# Side-chain changes in a minibinder for a Sulfurovum protein

The starting design is an 88-residue minibinder that rests two helices against a polymerase nucleotidyl transferase domain-containing protein from Sulfurovum sp. All structures and binding outcomes here are computed, not measured.

Target: MDVVSVLKKIKPQLENEGFMIDGIVGSYAYGDHTAASDVDILYHVDETFVRKHHGFATFSRIAEIKQLLAEKLHKEVDLIASRGLSETAKKYMLSRVLNV

Starting design: QNYRAYFKSLGEGRYLIELNLEYGFPDPAAKEFLRDIRDNPISVEEAERKLESDPKIREYLSGLGEDERQNFSDFAKMIAPVRKAELQ

The predicted pose of the binder on its target:
């Protein structure tokens, strides 16, 4: 099963707790990935997530989700917060986003 | 694990911290304490000292279970802007 199909299956449960997958960026979005390429996933969290996982737990739960996604994809995963990007990074990252 | 290094982008760390200050801690004593740490540069060690000495925050923490106290303490020390060795 390809990366997009796996993410589409997982997305509803993550979004139910307020972890929003905004899309795939990086080499998978440009199509120049290799078998060793990380999967770069653009995300944000909402107030539901922070109410459920507040304080330090916000960060530890995101780290757990990163590992869960890596396990399901059988690939290294990088999570990139869409809300924390500089204007320069937005131009680069958002030039090609694969929808999930 | 060093979560400050894990969230290397200052923008990402700041984004998650700001959401927490808005939505993660409804208690006013907790909000006031955390916002003071965010707004006033102090060391991690000084943040730890304030957690041990500030009567308002001690009262707030006394109503929490051990895991929740640790969660709050870890978060407060994480948002402290510098370590003591860096304050030269």
């Amino acid at each position: 099963m390809d990366v997009v199909s796996v993410l589409k299956k997982i997305k509803p449960q993550l979004e139910n707790e307020g972890f929003m997958i905004d899309g795939i960026v990086g080499s998978y979005a440009y199509g120049d990935h290799t078998a060793a390429s990380d999967v770069d996933i653009l995300y944000h969290v909402d107030e539901t997530f922070v109410r459920k996982h507040h304080g330090f737990a916000t960060f530890s739960r995101i780290a757990e989700i990163k590992q869960l996604l890596a396990e399901k994809l059988h690939k290294e995963v990088d999570l990139i917060a869409s809300r924390g990007l500089s204007e320069t990074a937005k131009k680069y990252m958002l030039s090609r986003v694969l929808n999930v | 694990q060093n979560y400050r290094a894990y969230f290397k982008s200052l923008g990402e760390g700041r984004y998650l911290i700001e959401l927490n200050l808005e939505y993660g801690f409804p208690d006013p004593a907790a909000k006031e304490f955390l916002r003071d740490i965010r707004d006033n540069p102090i060391s991690v060690e000084e943040a730890e000292r304030k957690l041990e000495s500030d009567p308002k925050i001690r009262e707030y923490l006394s109503g929490l279970g051990e895991d929740e106290r640790q969660n709050f303490s870890d978060f407060a020390k994480m948002i402290a802007p510098v370590r003591k060795a860096e304050l030269q």

Binder helix 1 lays E12, Y15, L16, L19, N20 and Y23 across the target's strands and helices. Helix 5 brings E68, N71, D74, F75 and M78 to the stretch from target H54 to F59, while binder F25 reaches target H54 and G55 from a loop.

Each variant changes the binder, starting from the best design so far, and is compared with that design. Changes carry forward only where stated.

## F to Y at position 7, N to Q at 20, F to L at 25

Are these changes predicted to favor binding? No, they are strongly unfavorable. Binder N20 hydrogen-bonds to target T58 and the G55 backbone, with F25 nearby, while F7 has no lasting contact. The variant cannot be placed reliably. A longer amide and a missing ring may both fit poorly, but their effects cannot be separated.

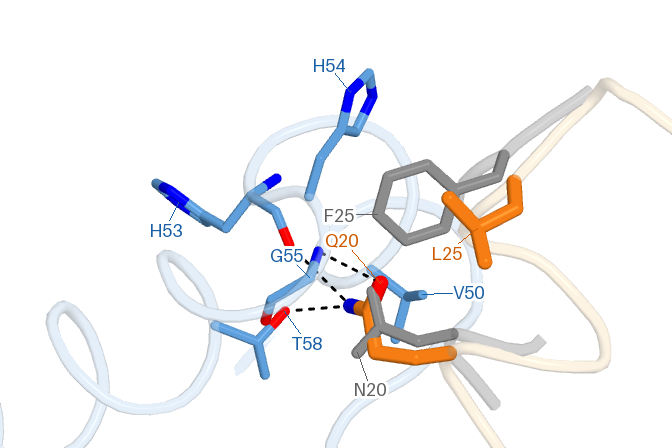
N to Q at position 20 and F to L at 25, with old side chains gray, new ones orange, and target V50, H53, H54, G55 and T58 blue. Here and below, any dashes link polar atoms that lie close in one sampled model; the description keeps to bonds found in a majority of the models.

## S to T at position 9, N to E at 20, E to Q at 68

Gain, loss or wash? A large predicted loss. Binder E20 keeps the hydrogen bonds of N20, but Q68 loses the bond to target H54, and T9 gives up a faint touch on target G84. Partly burying a charge at position 20 may be costly, as may releasing the histidine.

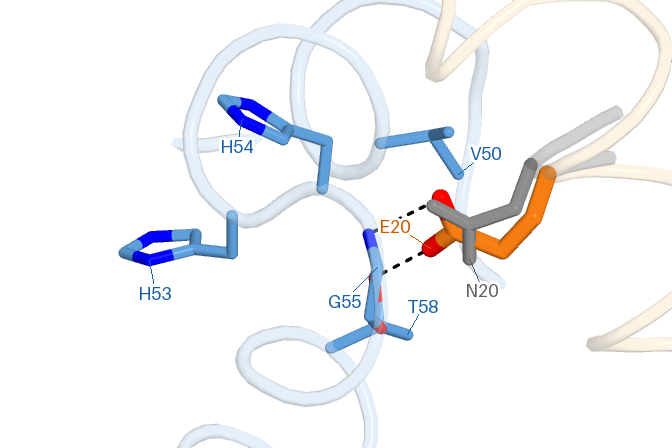
N to E at position 20, beside target V50, H54, G55 and T58.

## Y to F at position 3, N to I at 71

With these changes, would the binder hold on more firmly? No, less firmly, by prediction. Binder N71 hydrogen-bonds to the backbone of target H54, F56 and A57. Isoleucine has no polar side-chain group and merely leans on H54, which probably explains the decline. Binder F75 also loses target F59, while position 3 makes no stable contact either way.

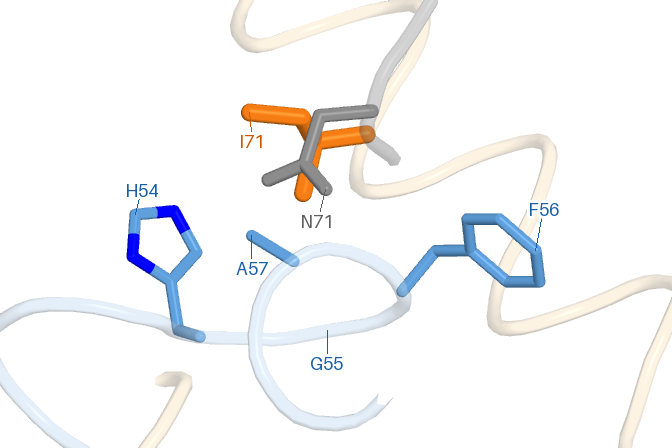
N to I at position 71, beside target H54, G55, F56 and A57.

## F to L at position 7, F to N at 75

Is this variant expected to keep, gain or lose binding? It is likely to lose a great deal. The ring of binder F75 spans target G55, F56 and F59, whereas asparagine reaches only F56. A small polar group seems a poor cover for this aromatic patch. Binder N20 also shifts its packing from target V50 to G55, and position 7 stays unengaged.

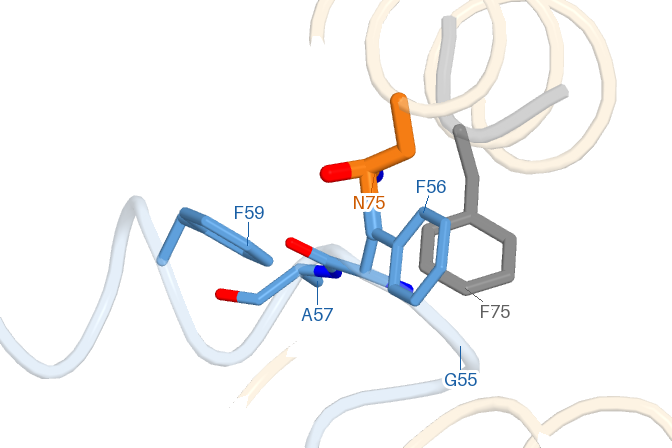
F to N at position 75, beside target G55, F56, A57 and F59.

## L to F at position 19, F to H at 25, F to I at 75

Do these changes disrupt the modelled association? Yes, severely. Beforehand, binder L19 rests on target V50, F25 on target H54 and G55, and F75 on the aromatic patch. Afterwards no dependable pose emerges. Reshaping three packing residues may spoil the fit, but none can be singled out.

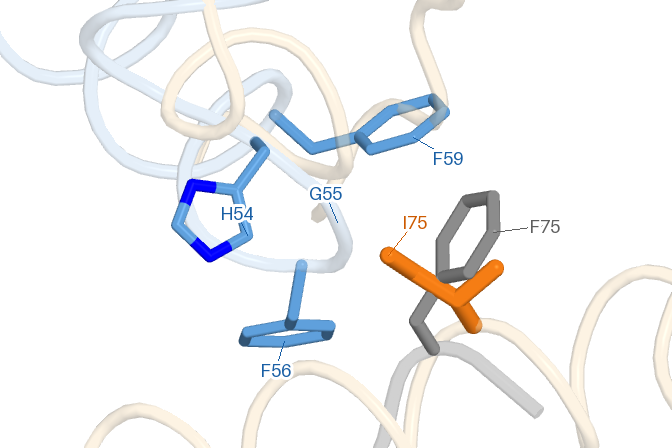
F to I at position 75, overlaid on the earlier pose, with target H54, G55, F56 and F59.

## K to S at position 8, P to E at 26, A to V at 47

Is this variant an upgrade? Yes, a predicted upgrade, and all three changes carry forward. None of the old residues holds the target steadily. Now binder E26 forms a salt bridge with target R51, S8 grazes target L79, and V47 stays out of contact. Binder Y6 also settles onto target F56 and F59, and N71 onto F56. The charge pair and added packing plausibly both help, though no change is tested alone.

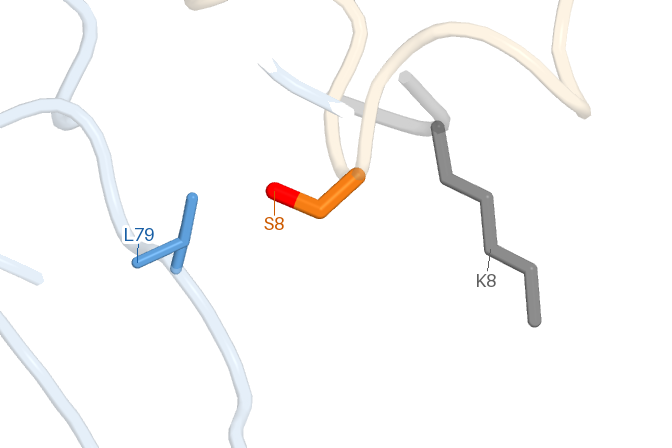
K to S at position 8, beside target L79.

## S to A at position 8, G to K at 13

Is this pair favorable for binding? It is predicted to be neutral, so it is not kept. Binder K13 lies against target F59, which glycine only brushes, but A8 leaves target L79 and Y6 leaves target F56 and F59. The new packing may simply offset what is lost.

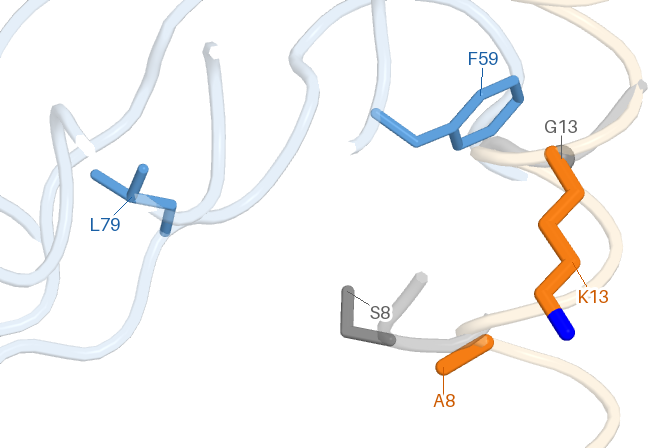
G to K at position 13 and S to A at 8, with target F59 and L79.

## F to G at position 25, M to I at 78

Does this come out as a gain, a loss or a wash? A heavy computed loss. Binder F25 covers target H54 and G55, and M78 lies across target F56 and F59. Glycine removes the ring, and branched isoleucine may lack methionine's flexible reach. Without a trustworthy pose for the variant, both explanations remain guesses.

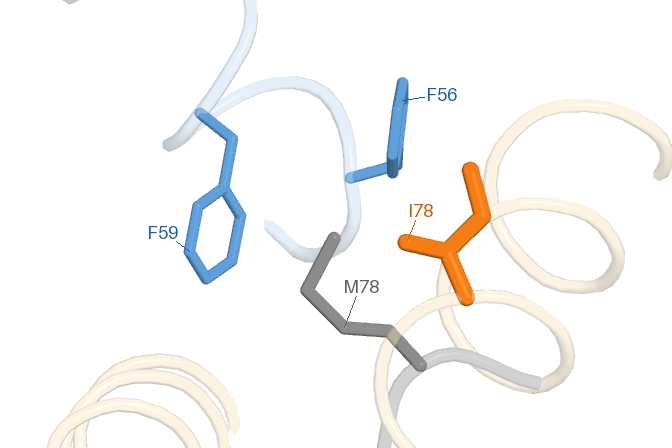
M to I at position 78, overlaid on the earlier pose, with target F56 and F59.

## Y to I at position 15, N to T at 20

Would this pair give a firmer grip? No, the predicted grip is far weaker. Binder Y15 hydrogen-bonds to the target V45 backbone and nestles against V45, A81 and R83. Isoleucine cannot supply that bond, and threonine may be too short to bridge target G55 and T58 as N20 does. The variant's position is too uncertain to check this.

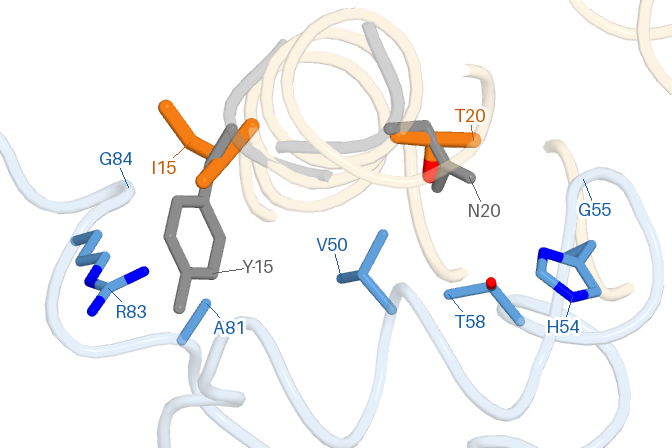
Y to I at position 15 and N to T at 20, with target V50, G55, T58, A81 and R83.

## E to H at position 12, L to P at 16

Should this variant keep, gain or lose binding? It is expected to lose substantially. Binder H12 drops the hydrogen bond from E12 to target Y43. L16 sits against target T58, F59 and I62, whereas P16 meets V45 and F59 in a shifted pose. Binder Y6 loses its packing and Y15 its hydrogen bond, despite new contacts from I17 and L19. Proline may distort helix 1.

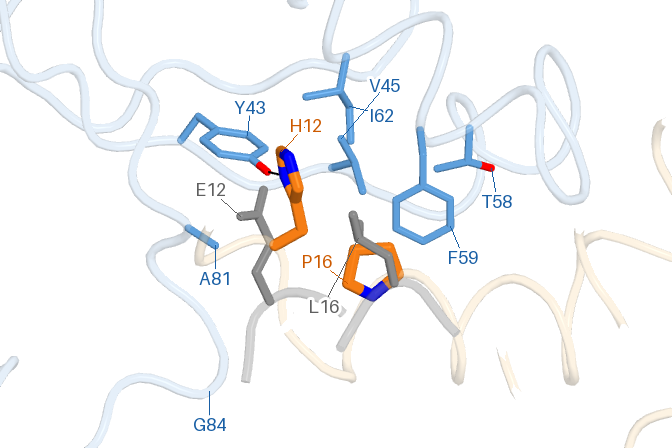
L to P at position 16 and E to H at 12, with target Y43, V45, T58, F59, I62 and A81.

## N to A at position 20, D to F at 74

Is association disrupted by this pair? Yes, the modelled association weakens. Binder A20 only skims target V50, G55 and T58, losing both hydrogen bonds, and L16 slips off T58. F74 meets target F56 as aspartate does, and binder Y23 gains target V50. The missing bonds seem the likelier cause.

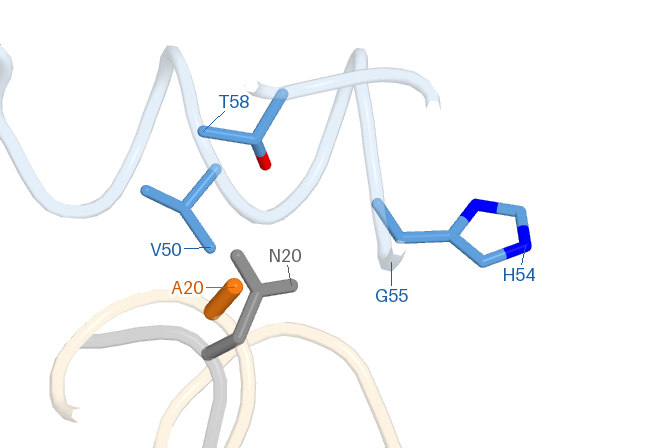
N to A at position 20, beside target V50, H54, G55 and T58.

## G to A at position 13, F to G at 75, K to L at 84

Do these changes amount to an upgrade? No, a predicted downgrade. Without its ring, binder position 75 hardly reaches target F56 and F59, and neither A13 nor L84 makes a lasting contact. Binder Y6 and L16 lose packing, although N20 and Y23 gain contacts. Uncovering the aromatic patch is again a plausible cost.

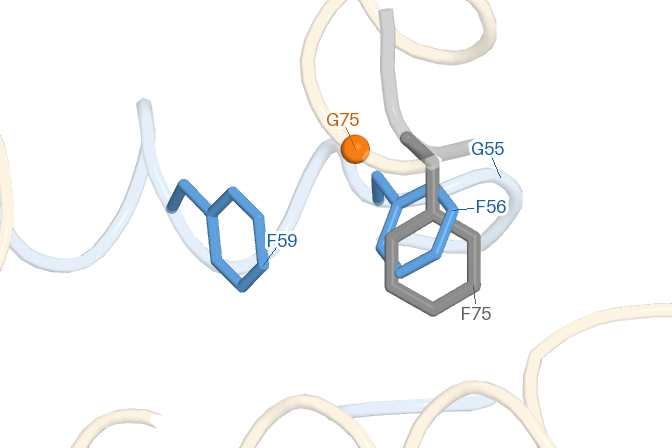
F to G at position 75, beside target G55, F56 and F59.

## Y to F at position 6, N to L at 20, N to E at 71

Is this combination favorable? No, it is predicted to be very unfavorable. Binder N20 and N71 both hydrogen-bond to the target backbone, and Y6 lies on target F56 and F59. Neither leucine nor charged glutamate can donate a side-chain hydrogen bond, which may matter more than the hydroxyl lost at position 6. No reliable pose is available to confirm it.

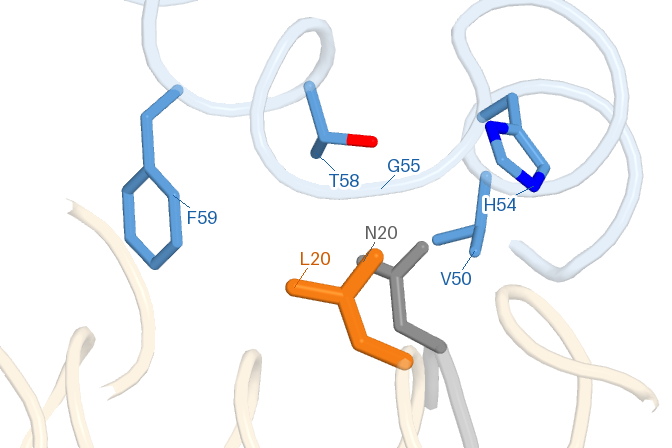
N to L at position 20, beside target V50, H54, G55, T58 and F59.

## G to A at position 24, P to F at 81

Is this pair a gain, a loss or a wash? A predicted gain, and both changes carry forward. Binder A24 sets its methyl group against target H54, which glycine only grazes. Binder Y3 gains target F56 and L19 gains target V45, while packing between binder F7 and target F59, and between N71 and target F56, disappears. Position 81 has no steady contact before or after. Replacing glycine and proline may stabilize both helices, but the credit cannot be divided.

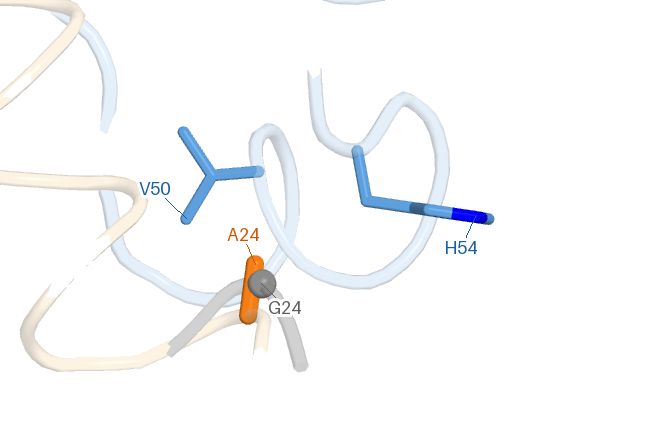
G to A at position 24, beside target V50 and H54.

## Y to E at position 6, E to R at 12, L to G at 16

Would the binder hold more firmly with this set? No, it is predicted to hold far less firmly. Binder E6 gives up the tyrosine's contacts with target F56, F59 and S60, and R12 loses target Y43 and A81. G16 leaves target T58, F59 and I62, just brushing L79 as the pose moves. Binder S8, Y15 and A24 also lose contacts, suggesting that too many supports go at once.

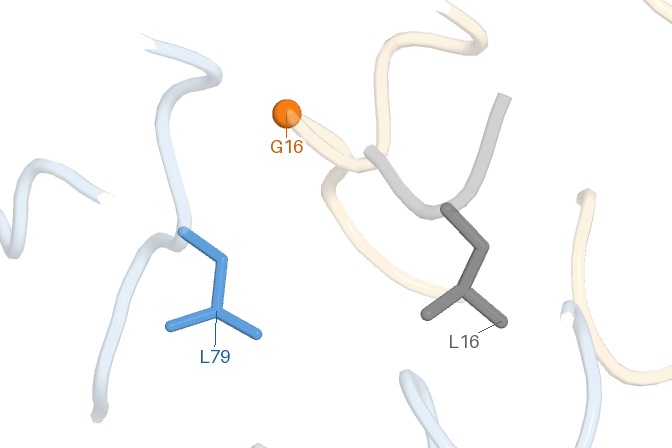
L to G at position 16 near target L79, with the old binder overlaid on the new pose.

## G to F at position 13, F to S at 25

Is binding expected to hold, rise or fall? It is likely to fall. Binder F13 reaches target F59, but Y6 comes off target F56, F59 and S60, and S25 loses the ring's contact with target G55. As with lysine, bulk at position 13 may displace Y6. Since the lysine variant is neutral, losing F25 may make the difference here.

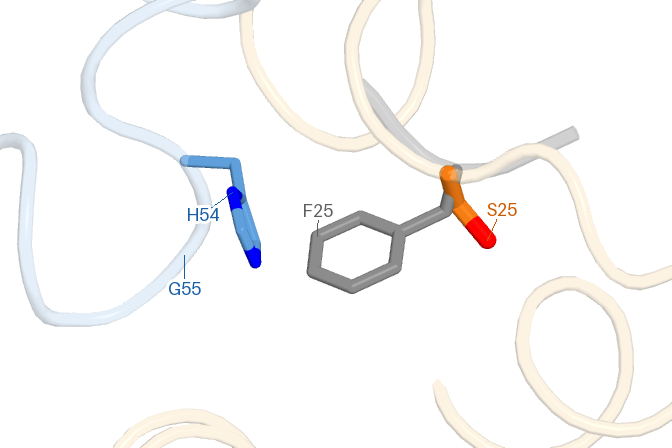
F to S at position 25, beside target H54 and G55.

## The final design and what the target wants

The best design overall combines K to S at position 8, G to A at 24, P to E at 26, A to V at 47 and P to F at 81. It is predicted to bind far better than the start, with a confidently modelled interface.

Final design: QNYRAYFSSLGEGRYLIELNLEYAFEDPAAKEFLRDIRDNPISVEEVERKLESDPKIREYLSGLGEDERQNFSDFAKMIAFVRKAELQ

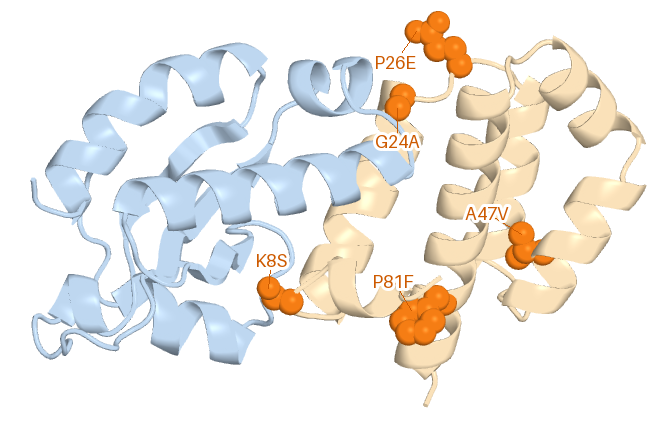
The final complex, with the target pale blue, the binder pale orange and side chains that differ from the start as orange spheres.

Because changes always come in groups, preferences at single positions are inferences. The predictions favor aromatic or flexible nonpolar cover for target F56 and F59, supplied by binder Y6, F75 and M78, with L16 and L19 packing alongside. They favor asparagines at binder positions 20 and 71 for bonding to the target backbone around G55. On the target's strands, they favor binder E12 bonding to Y43 and binder Y15 bonding to V45.

Around the rim, they favor a small helix-forming residue at binder position 24, phenylalanine at 25, and acids at 26 and 68 facing target R51 and H54. They disfavor replacing either asparagine, shrinking F25 or F75, and putting proline or glycine at position 16, and they show no benefit from bulk at position 13.